# A two-helix minibinder against a bacterial DUF393 domain-containing protein

The binder covers a mostly helical surface of this DUF393 domain-containing protein, where exposed leucines and aromatic rings lie among charged side chains. All structures and outcomes here are computed predictions, untested by experiment.

Target sequence: MKPIQIFFYGNYLDYRLEITFYQRLKQKTPIKWIDISLRPDLLKIINKSTQEAQKTLFALDQNETLYEGLDAFCLIWETIQWLSWIPKLVRLPLVYQSCWIVYTISANMRFRLYRLRKKNHQND

Starting binder: QPIEFLYFLAYLKYYFLYRFVELLVASANDDDDADLIMSQIEKEIEKRFLASLDEIDEIFASQ

The predicted pose of the binder on its target:
């Protein structure tokens, strides 16, 4: 069975905690987890910049359709048996819009905090 | 299933612990000191989360 592909920035601890949790759960199809902090060259598969991938999660389904942000998380949740009910609720009218706004604010905050911390560690 | 719920509770515990510690460190220190302290704490949180998941696995393997 062809895997879905998840492109994430592994330097964020909250992503690593969440992905580790998902990896313990039963998956309907294989998931290939691609840490772009280790393999930024793989971003050319989705034609995205490092800054874009630092802001949000990207996912490719089995048909090579690209999802980002909340839609990428919905793809993950659909693939995981225990969580597959969540996208059904998220896609209700007004629920999707509210979740999208909350996600976007949270993703922008994570990216800006990371950029500030990176500035403080310039001597790598 | 109870094992998935326990994994989820462990995830929530360490996610909120991370956020709480992040707030405490940021409020008590300047930005440079906070980053150094948080780098060390992040490693410890991840280690303890993995250990918690392994403990859950051991509990259910004994059944």
């Amino acid at each position: 069975m062809k895997p879905i592909q998840i492109f994430f920035y592994g330097n964020y601890l909250d992503y690593r905690l969440e992905i580790t949790f998902y990896q313990r759960l039963k998956q309907k199809t294989p998931i290939k987890w691609i840490d772009i902090s280790l393999r930024p060259d793989l971003l050319k598969i989705i034609n995205k910049s490092t800054q874009e991938a630092q802001k949000t999660l990207f996912a490719l389904d089995q048909n090579e359709t690209l999802y980002e942000g909340l839609d990428a998380f919905c793809l993950i949740w659909e693939t995981i048996q225990w969580l597959s009910w969540i996208p059904k609720l998220v896609r209700l009218p007004l629920v999707y819009q509210s979740c999208w706004i909350v996600y976007t604010i949270s993703a922008n905050m994570r990216f800006r905090l990371y950029r500030l911390r990176k500035k403080n560690h310039q001597n790598d | 299933q109870p094992i998935e719920f326990l994994y989820f509770l462990a995830y929530l515990k360490y996610y909120f612990l991370y956020r709480f510690v992040e707030l405490l460190v940021a409020s008590a220190n300047d930005d440079d000191d906070a980053d150094l302290i948080m780098s060390q704490i992040e490693k410890e949180i991840e280690k303890r989360f993995l250990a918690s998941l392994d403990e859950i696995d051991e509990i259910f393997a004994s059944q």

The binder's first helix lays aromatic side chains on target Leu13, Leu17, Phe21 and Trp82. Its second helix adds hydrophobic packing and pairs acidic residues with target Arg16, Arg24 and Arg117. Each step swaps binder residues in the baseline, the best design so far, and is judged against it.

## Step 1: p.Tyr18His and p.Asp32Lys

This pair is superior by the score and becomes the baseline. Binder His18 keeps the tyrosine's packing on target Leu13 and adds a hydrogen bond to target Asp14, a plausible source of the gain. Binder Lys32, like the aspartate, only grazes the target. Binder Tyr15 leaves Asp14, and binder Arg19 is no longer near the like-charged target Arg110. Neither swap can be credited alone.

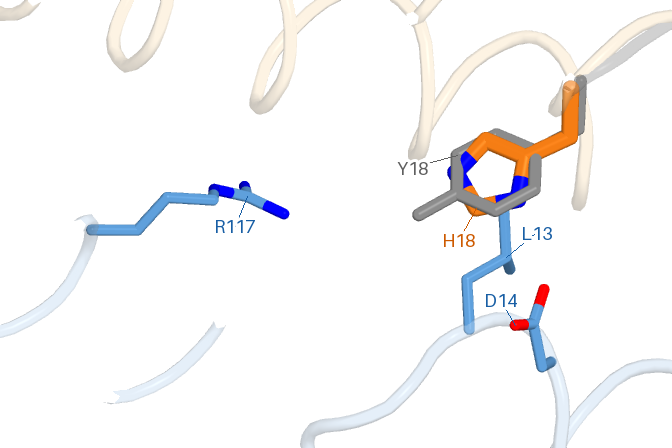
The p.Tyr18His swap beside target Leu13, Asp14 and Arg117, with the old side chain gray, the new one orange and target residues blue. Each close-up shows one of several predicted models, with close polar atoms joined by dashes; a bond that most other predictions lack is treated as absent in the text.

## Step 2: p.Tyr14Trp and p.Leu53Tyr

These swaps are predicted to be harmless, and the baseline stands. Binder position 14 skims target Leu17 with either ring. Binder Tyr53 spreads across target Thr20, Phe21 and Arg24 but lacks the leucine's backbone hydrogen bond to Arg24, while binder Phe49 slips off Phe21. The gains and losses may cancel.

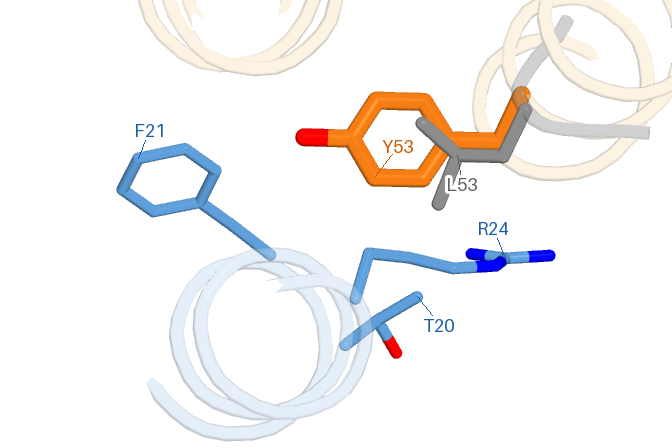
The p.Leu53Tyr swap with target Thr20, Phe21 and Arg24.

## Step 3: p.Tyr11Asp and p.Asp57Ser

The result is far inferior by the score and is discarded. Binder Tyr11 lay against target Leu17, Glu18 and Phe21, and binder Asp57 paired with target Arg24. The variant cannot be placed reliably, so its contacts are unknown. A short acid on a greasy patch beside a glutamate is a likely culprit, though losing the Asp57 charge may also matter.

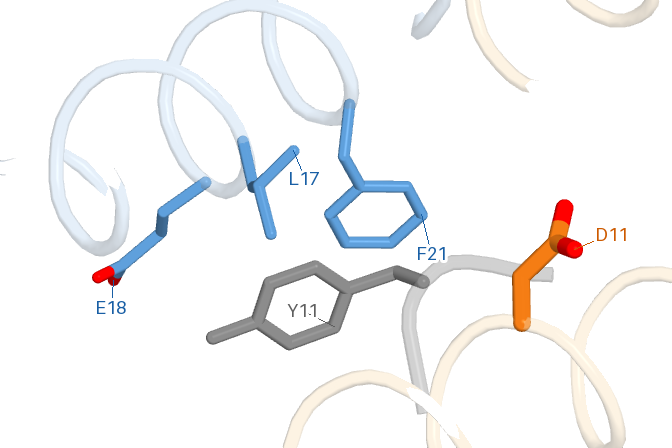
The p.Tyr11Asp swap, laid onto the earlier design's pose, with target Leu17, Glu18 and Phe21.

## Step 4: p.Ser39Glu and p.Asp54Gln

By the score, this pair is level with the baseline, which stays. Binder position 39 trades a faint contact with target Arg117 for one with His121. Binder Gln54 gives up the aspartate's salt bridge to target Arg24, perhaps affordably because binder Asp57 also serves that arginine.

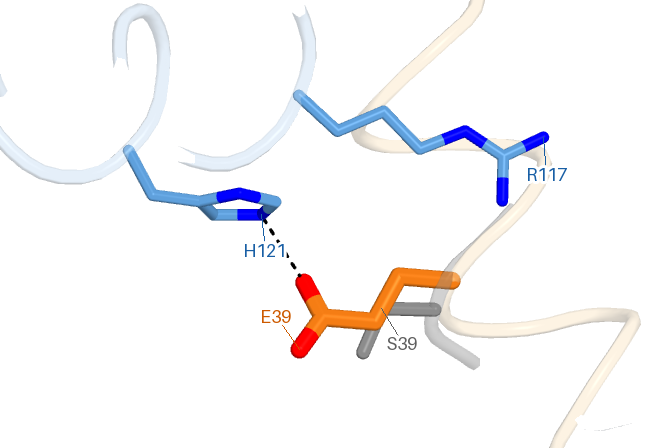
The p.Ser39Glu swap near target Arg117 and His121.

## Step 5: p.Arg19Gly and p.Asp31Lys

The prediction is that these swaps are harmless, and neither is kept. Glycine removes binder Arg19's salt bridge to target Asp14, and binder Lys31 loses a slight touch on target Asn120. Binder Asp35 also loses its bonds to target Arg117 and His121. The contacts do not explain why this costs so little.

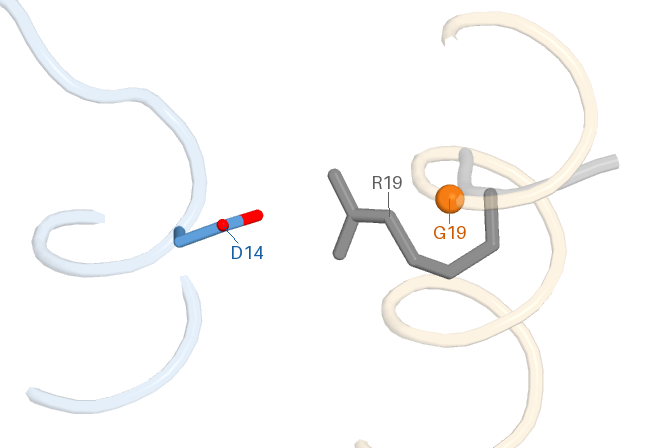
The p.Arg19Gly swap opposite target Asp14.

## Step 6: p.Tyr11Phe and p.Ala26Met

Together these are predicted to be helpful, and both join the baseline. Binder Phe11 covers target Leu17, Glu18 and Phe21 as tyrosine did, so the hydroxyl seems dispensable. Binder Met26 reaches target Leu116 and Arg117, where alanine made no lasting contact, and binder Glu22 gains a salt bridge to Arg117. Methionine's long, flexible chain suits both a leucine and an arginine's hydrocarbon stem, although its contribution is not isolated.

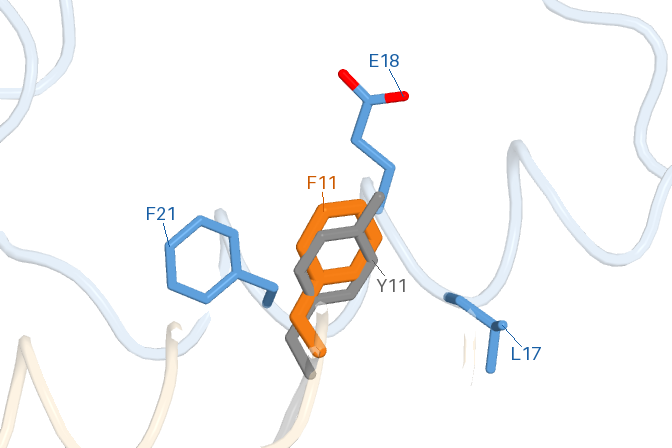
The p.Tyr11Phe swap against target Leu17, Glu18 and Phe21.

## Step 7: p.Asp31Lys and p.Met38Leu

The score is essentially unchanged, and so is the baseline. Binder Asp31, which now rests on target Leu116, gives way to a lysine that meets target Asn120 through packing and a backbone hydrogen bond. Binder Leu38 sits against target Arg117 as methionine did, suggesting that either hydrophobic chain serves.

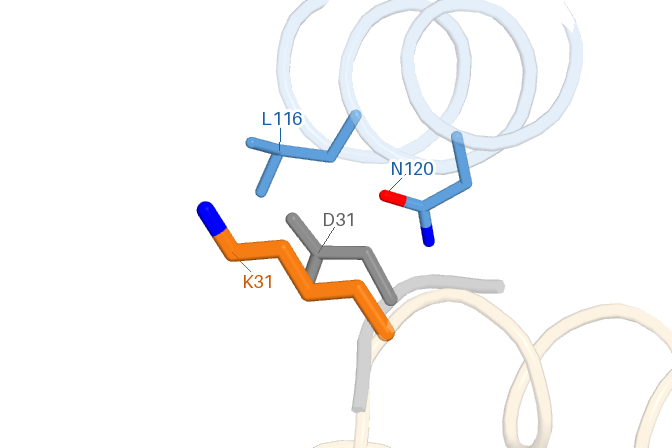
The p.Asp31Lys swap with target Leu116 and Asn120.

## Step 8: p.Glu4Leu and p.Glu22Ala

This combination is predicted to be very harmful and is dropped. Binder Leu4 retains the glutamate's packing on target Leu25 and Trp82. Binder Ala22, however, cannot form the salt bridge to target Arg117, and binder Met38 loses that arginine too. Binder Arg19 also approaches target Arg110 again. The contacts point toward position 22 without clearing position 4.

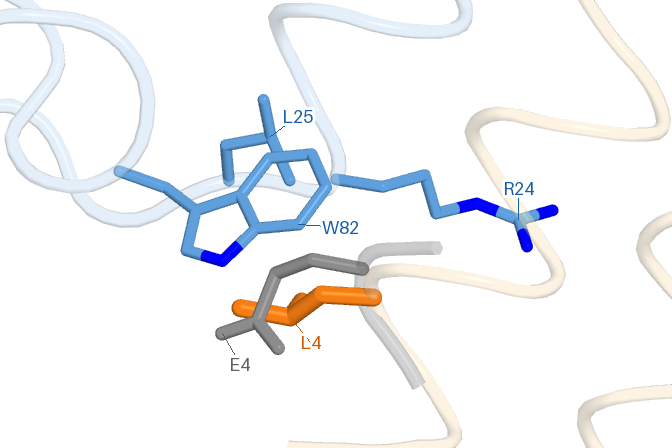
The p.Glu4Leu swap near target Arg24, Leu25 and Trp82.

## Step 9: p.Gln1Val and p.Ser39Trp

The variant is inferior by the score, so the baseline holds. Binder Val1 loses a glancing contact with target Trp82, and binder Trp39 only brushes target Arg117, as serine did. Such small contact changes leave the decline unexplained.

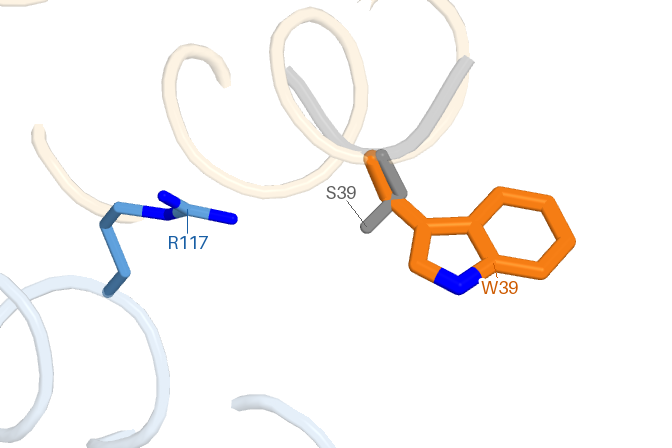
The p.Ser39Trp swap beside target Arg117.

## Step 10: p.Tyr14Ala and p.Ser39Asp

These swaps come out as harmless in the prediction and are not adopted. Binder Ala14 settles against target Leu17, which tyrosine only skimmed, and binder Asp39 gains a salt bridge to target Arg117. That arginine already has several acidic partners, so another may add little.

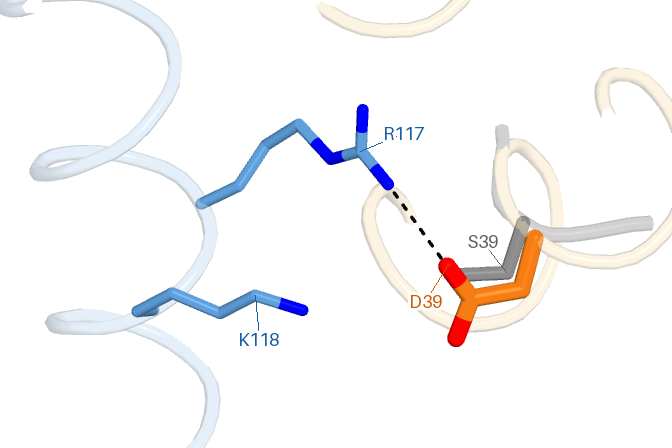
The p.Ser39Asp swap with target Arg117 and Lys118.

## Step 11: p.Glu22Tyr and p.Met38Gln

Predicted to be harmful, this pair is set aside. Binder Tyr22 merely grazes target Arg117 in place of a salt bridge, and the polar binder Gln38 loses methionine's packing there. Binder Glu42's bridge to Arg117 disappears as well, so the decline may reflect a general loosening around this arginine.

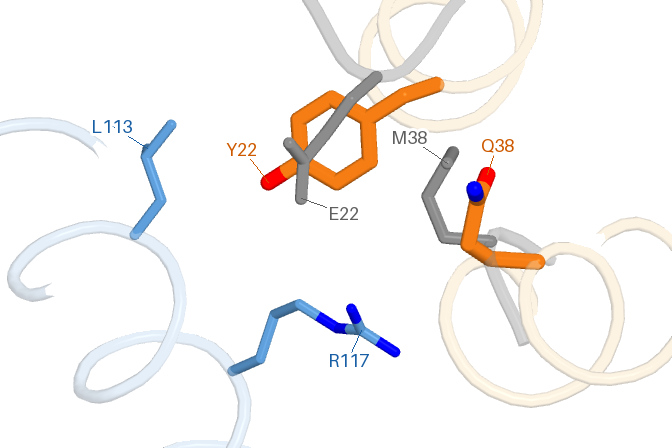
The p.Glu22Tyr and p.Met38Gln swaps near target Leu113 and Arg117.

## Step 12: p.Tyr7Met and p.Glu42Tyr

By the score, this design is far inferior, and it goes no further. Binder Met7 preserves packing on target Phe21 and Arg24. Binder Tyr42 still covers target Leu13 but has no charge to offer target Arg117, which also loses binder Glu22 and Met38. Position 42 looks the likelier cause.

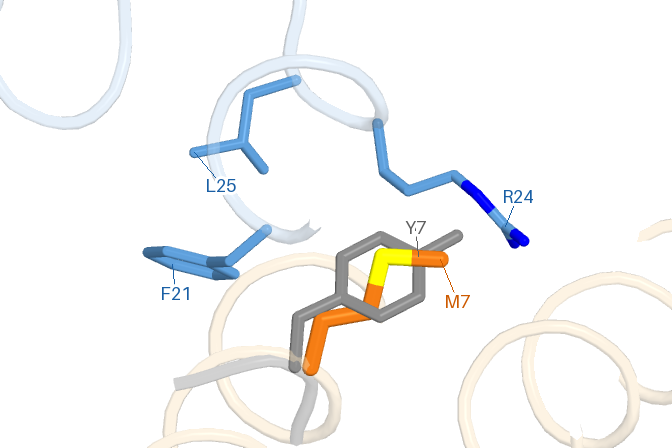
The p.Tyr7Met swap with target Phe21, Arg24 and Leu25.

## Step 13: p.Glu22Gln and p.Ser27Leu

The swaps are predicted to be harmful, leaving the baseline in place. Binder position 27 stays clear of the target either way. Binder Gln22 resembles glutamate in size but lacks its charge, and it trades the bridge to target Arg117 for a faint touch on Leu113. Binder Met38 again loses Arg117. This suggests that charge matters at position 22.

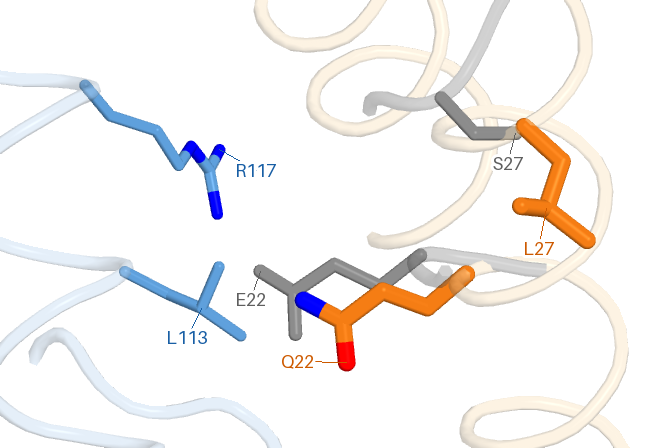
The p.Glu22Gln and p.Ser27Leu swaps with target Leu113 and Arg117.

## Step 14: p.Phe8Tyr and p.Glu42Arg

This pair proves inferior by the score and is not retained. Binder Tyr8 lies on target Phe21 and Trp82 as phenylalanine did. Binder Arg42 keeps contact with target Leu13 but puts a positive charge beside target Arg117, from which binder Met38 separates. Repulsion replacing attraction is a reasonable explanation, though the new hydroxyl could contribute.

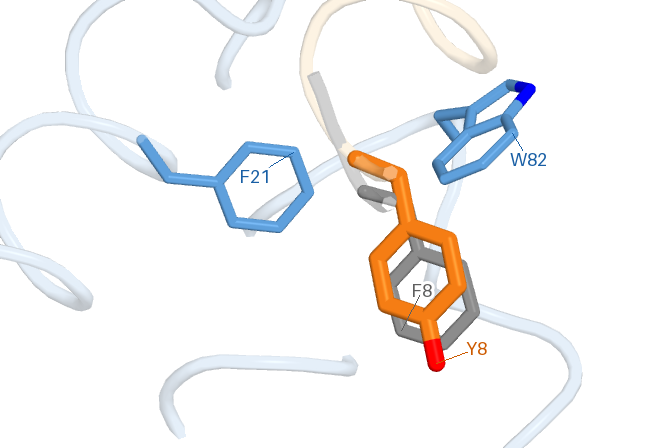
The p.Phe8Tyr swap against target Phe21 and Trp82.

## Step 15: p.Gln1Asn and p.Leu53Tyr

The design ties with the baseline by the score and does not replace it. Binder Asn1 keeps the light touch on target Trp82. Binder Tyr53 again extends from target Arg24 to Thr20 and Phe21, while binder Asp54 loses its bridge to Arg24. Wider coverage here brings no evident net gain.

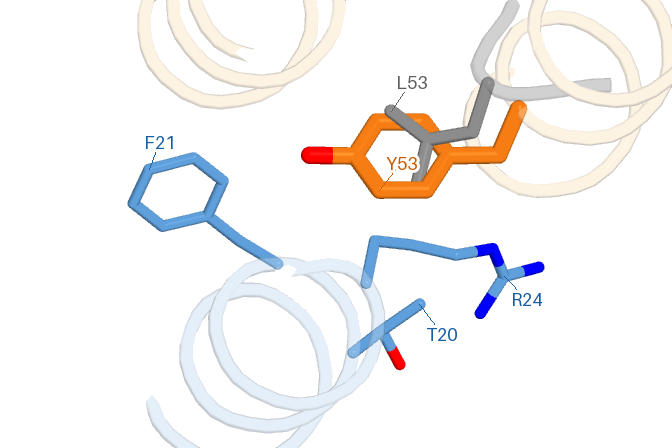
The p.Leu53Tyr swap beside target Thr20, Phe21 and Arg24.

## Step 16: p.Tyr7Glu and p.Glu46Asn

Jointly these are predicted to be harmless, and the baseline remains. Binder Glu7 keeps the tyrosine's packing on target Phe21 and Arg24 and gains a salt bridge to Arg24, while binder Asp54 loses its own. Binder Asn46 stays on target Leu13 but gives up the glutamate's packing and bridge with target Arg16.

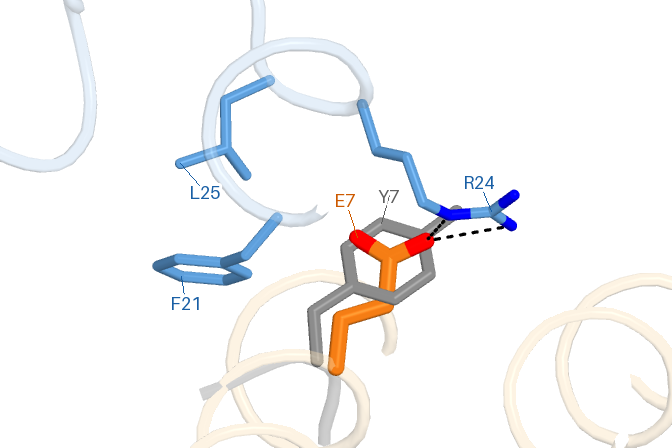
The p.Tyr7Glu swap near target Phe21, Arg24 and Leu25.

## The final design

The best design is the baseline from step 6, carrying p.Tyr11Phe, p.Tyr18His, p.Ala26Met and p.Asp32Lys. It is superior to the start by the score, and its interface is predicted with confidence.

Final binder: QPIEFLYFLAFLKYYFLHRFVELLVMSANDDKDADLIMSQIEKEIEKRFLASLDEIDEIFASQ

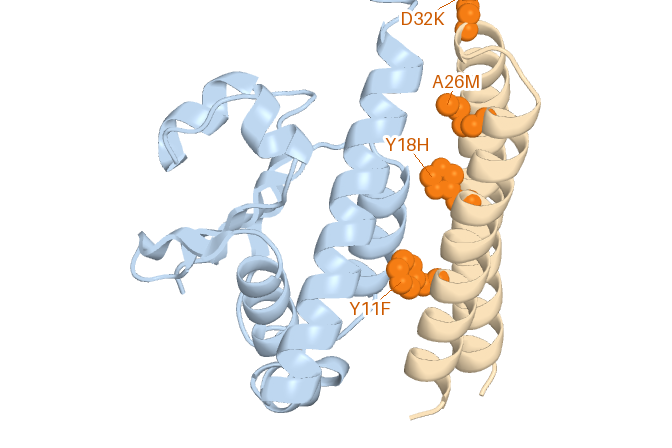
The whole final complex, with the target pale blue, the binder pale orange and side chains that differ from the start as orange spheres.

## What this target wants from a binder

The predictions favor a hydrophobic face over target Leu17, Phe21 and Trp82, supplied by aromatic binder positions 5, 8, 11 and 49. They also favor designs with His18, which combines packing on target Leu13 with a hydrogen bond to target Asp14.

Around target Arg117, they favor acids at binder positions 22 and 42, alongside binder Asp35, with Met26 and a methionine or leucine at 38 providing packing. Every variant replacing Glu22 or Glu42 scores lower, although each also carries a second swap. Target Arg24 likewise draws acidic partners, but the bridge from binder Asp54 appears expendable, as do those from binder Arg19 and Glu46.

The changes to avoid, on these predictions, are neutralizing or reversing the charge at binder positions 22 and 42, and putting an acid at 11 while removing the one at 57. Extra bulk at binder positions 14, 39 and 53 shows no predicted benefit.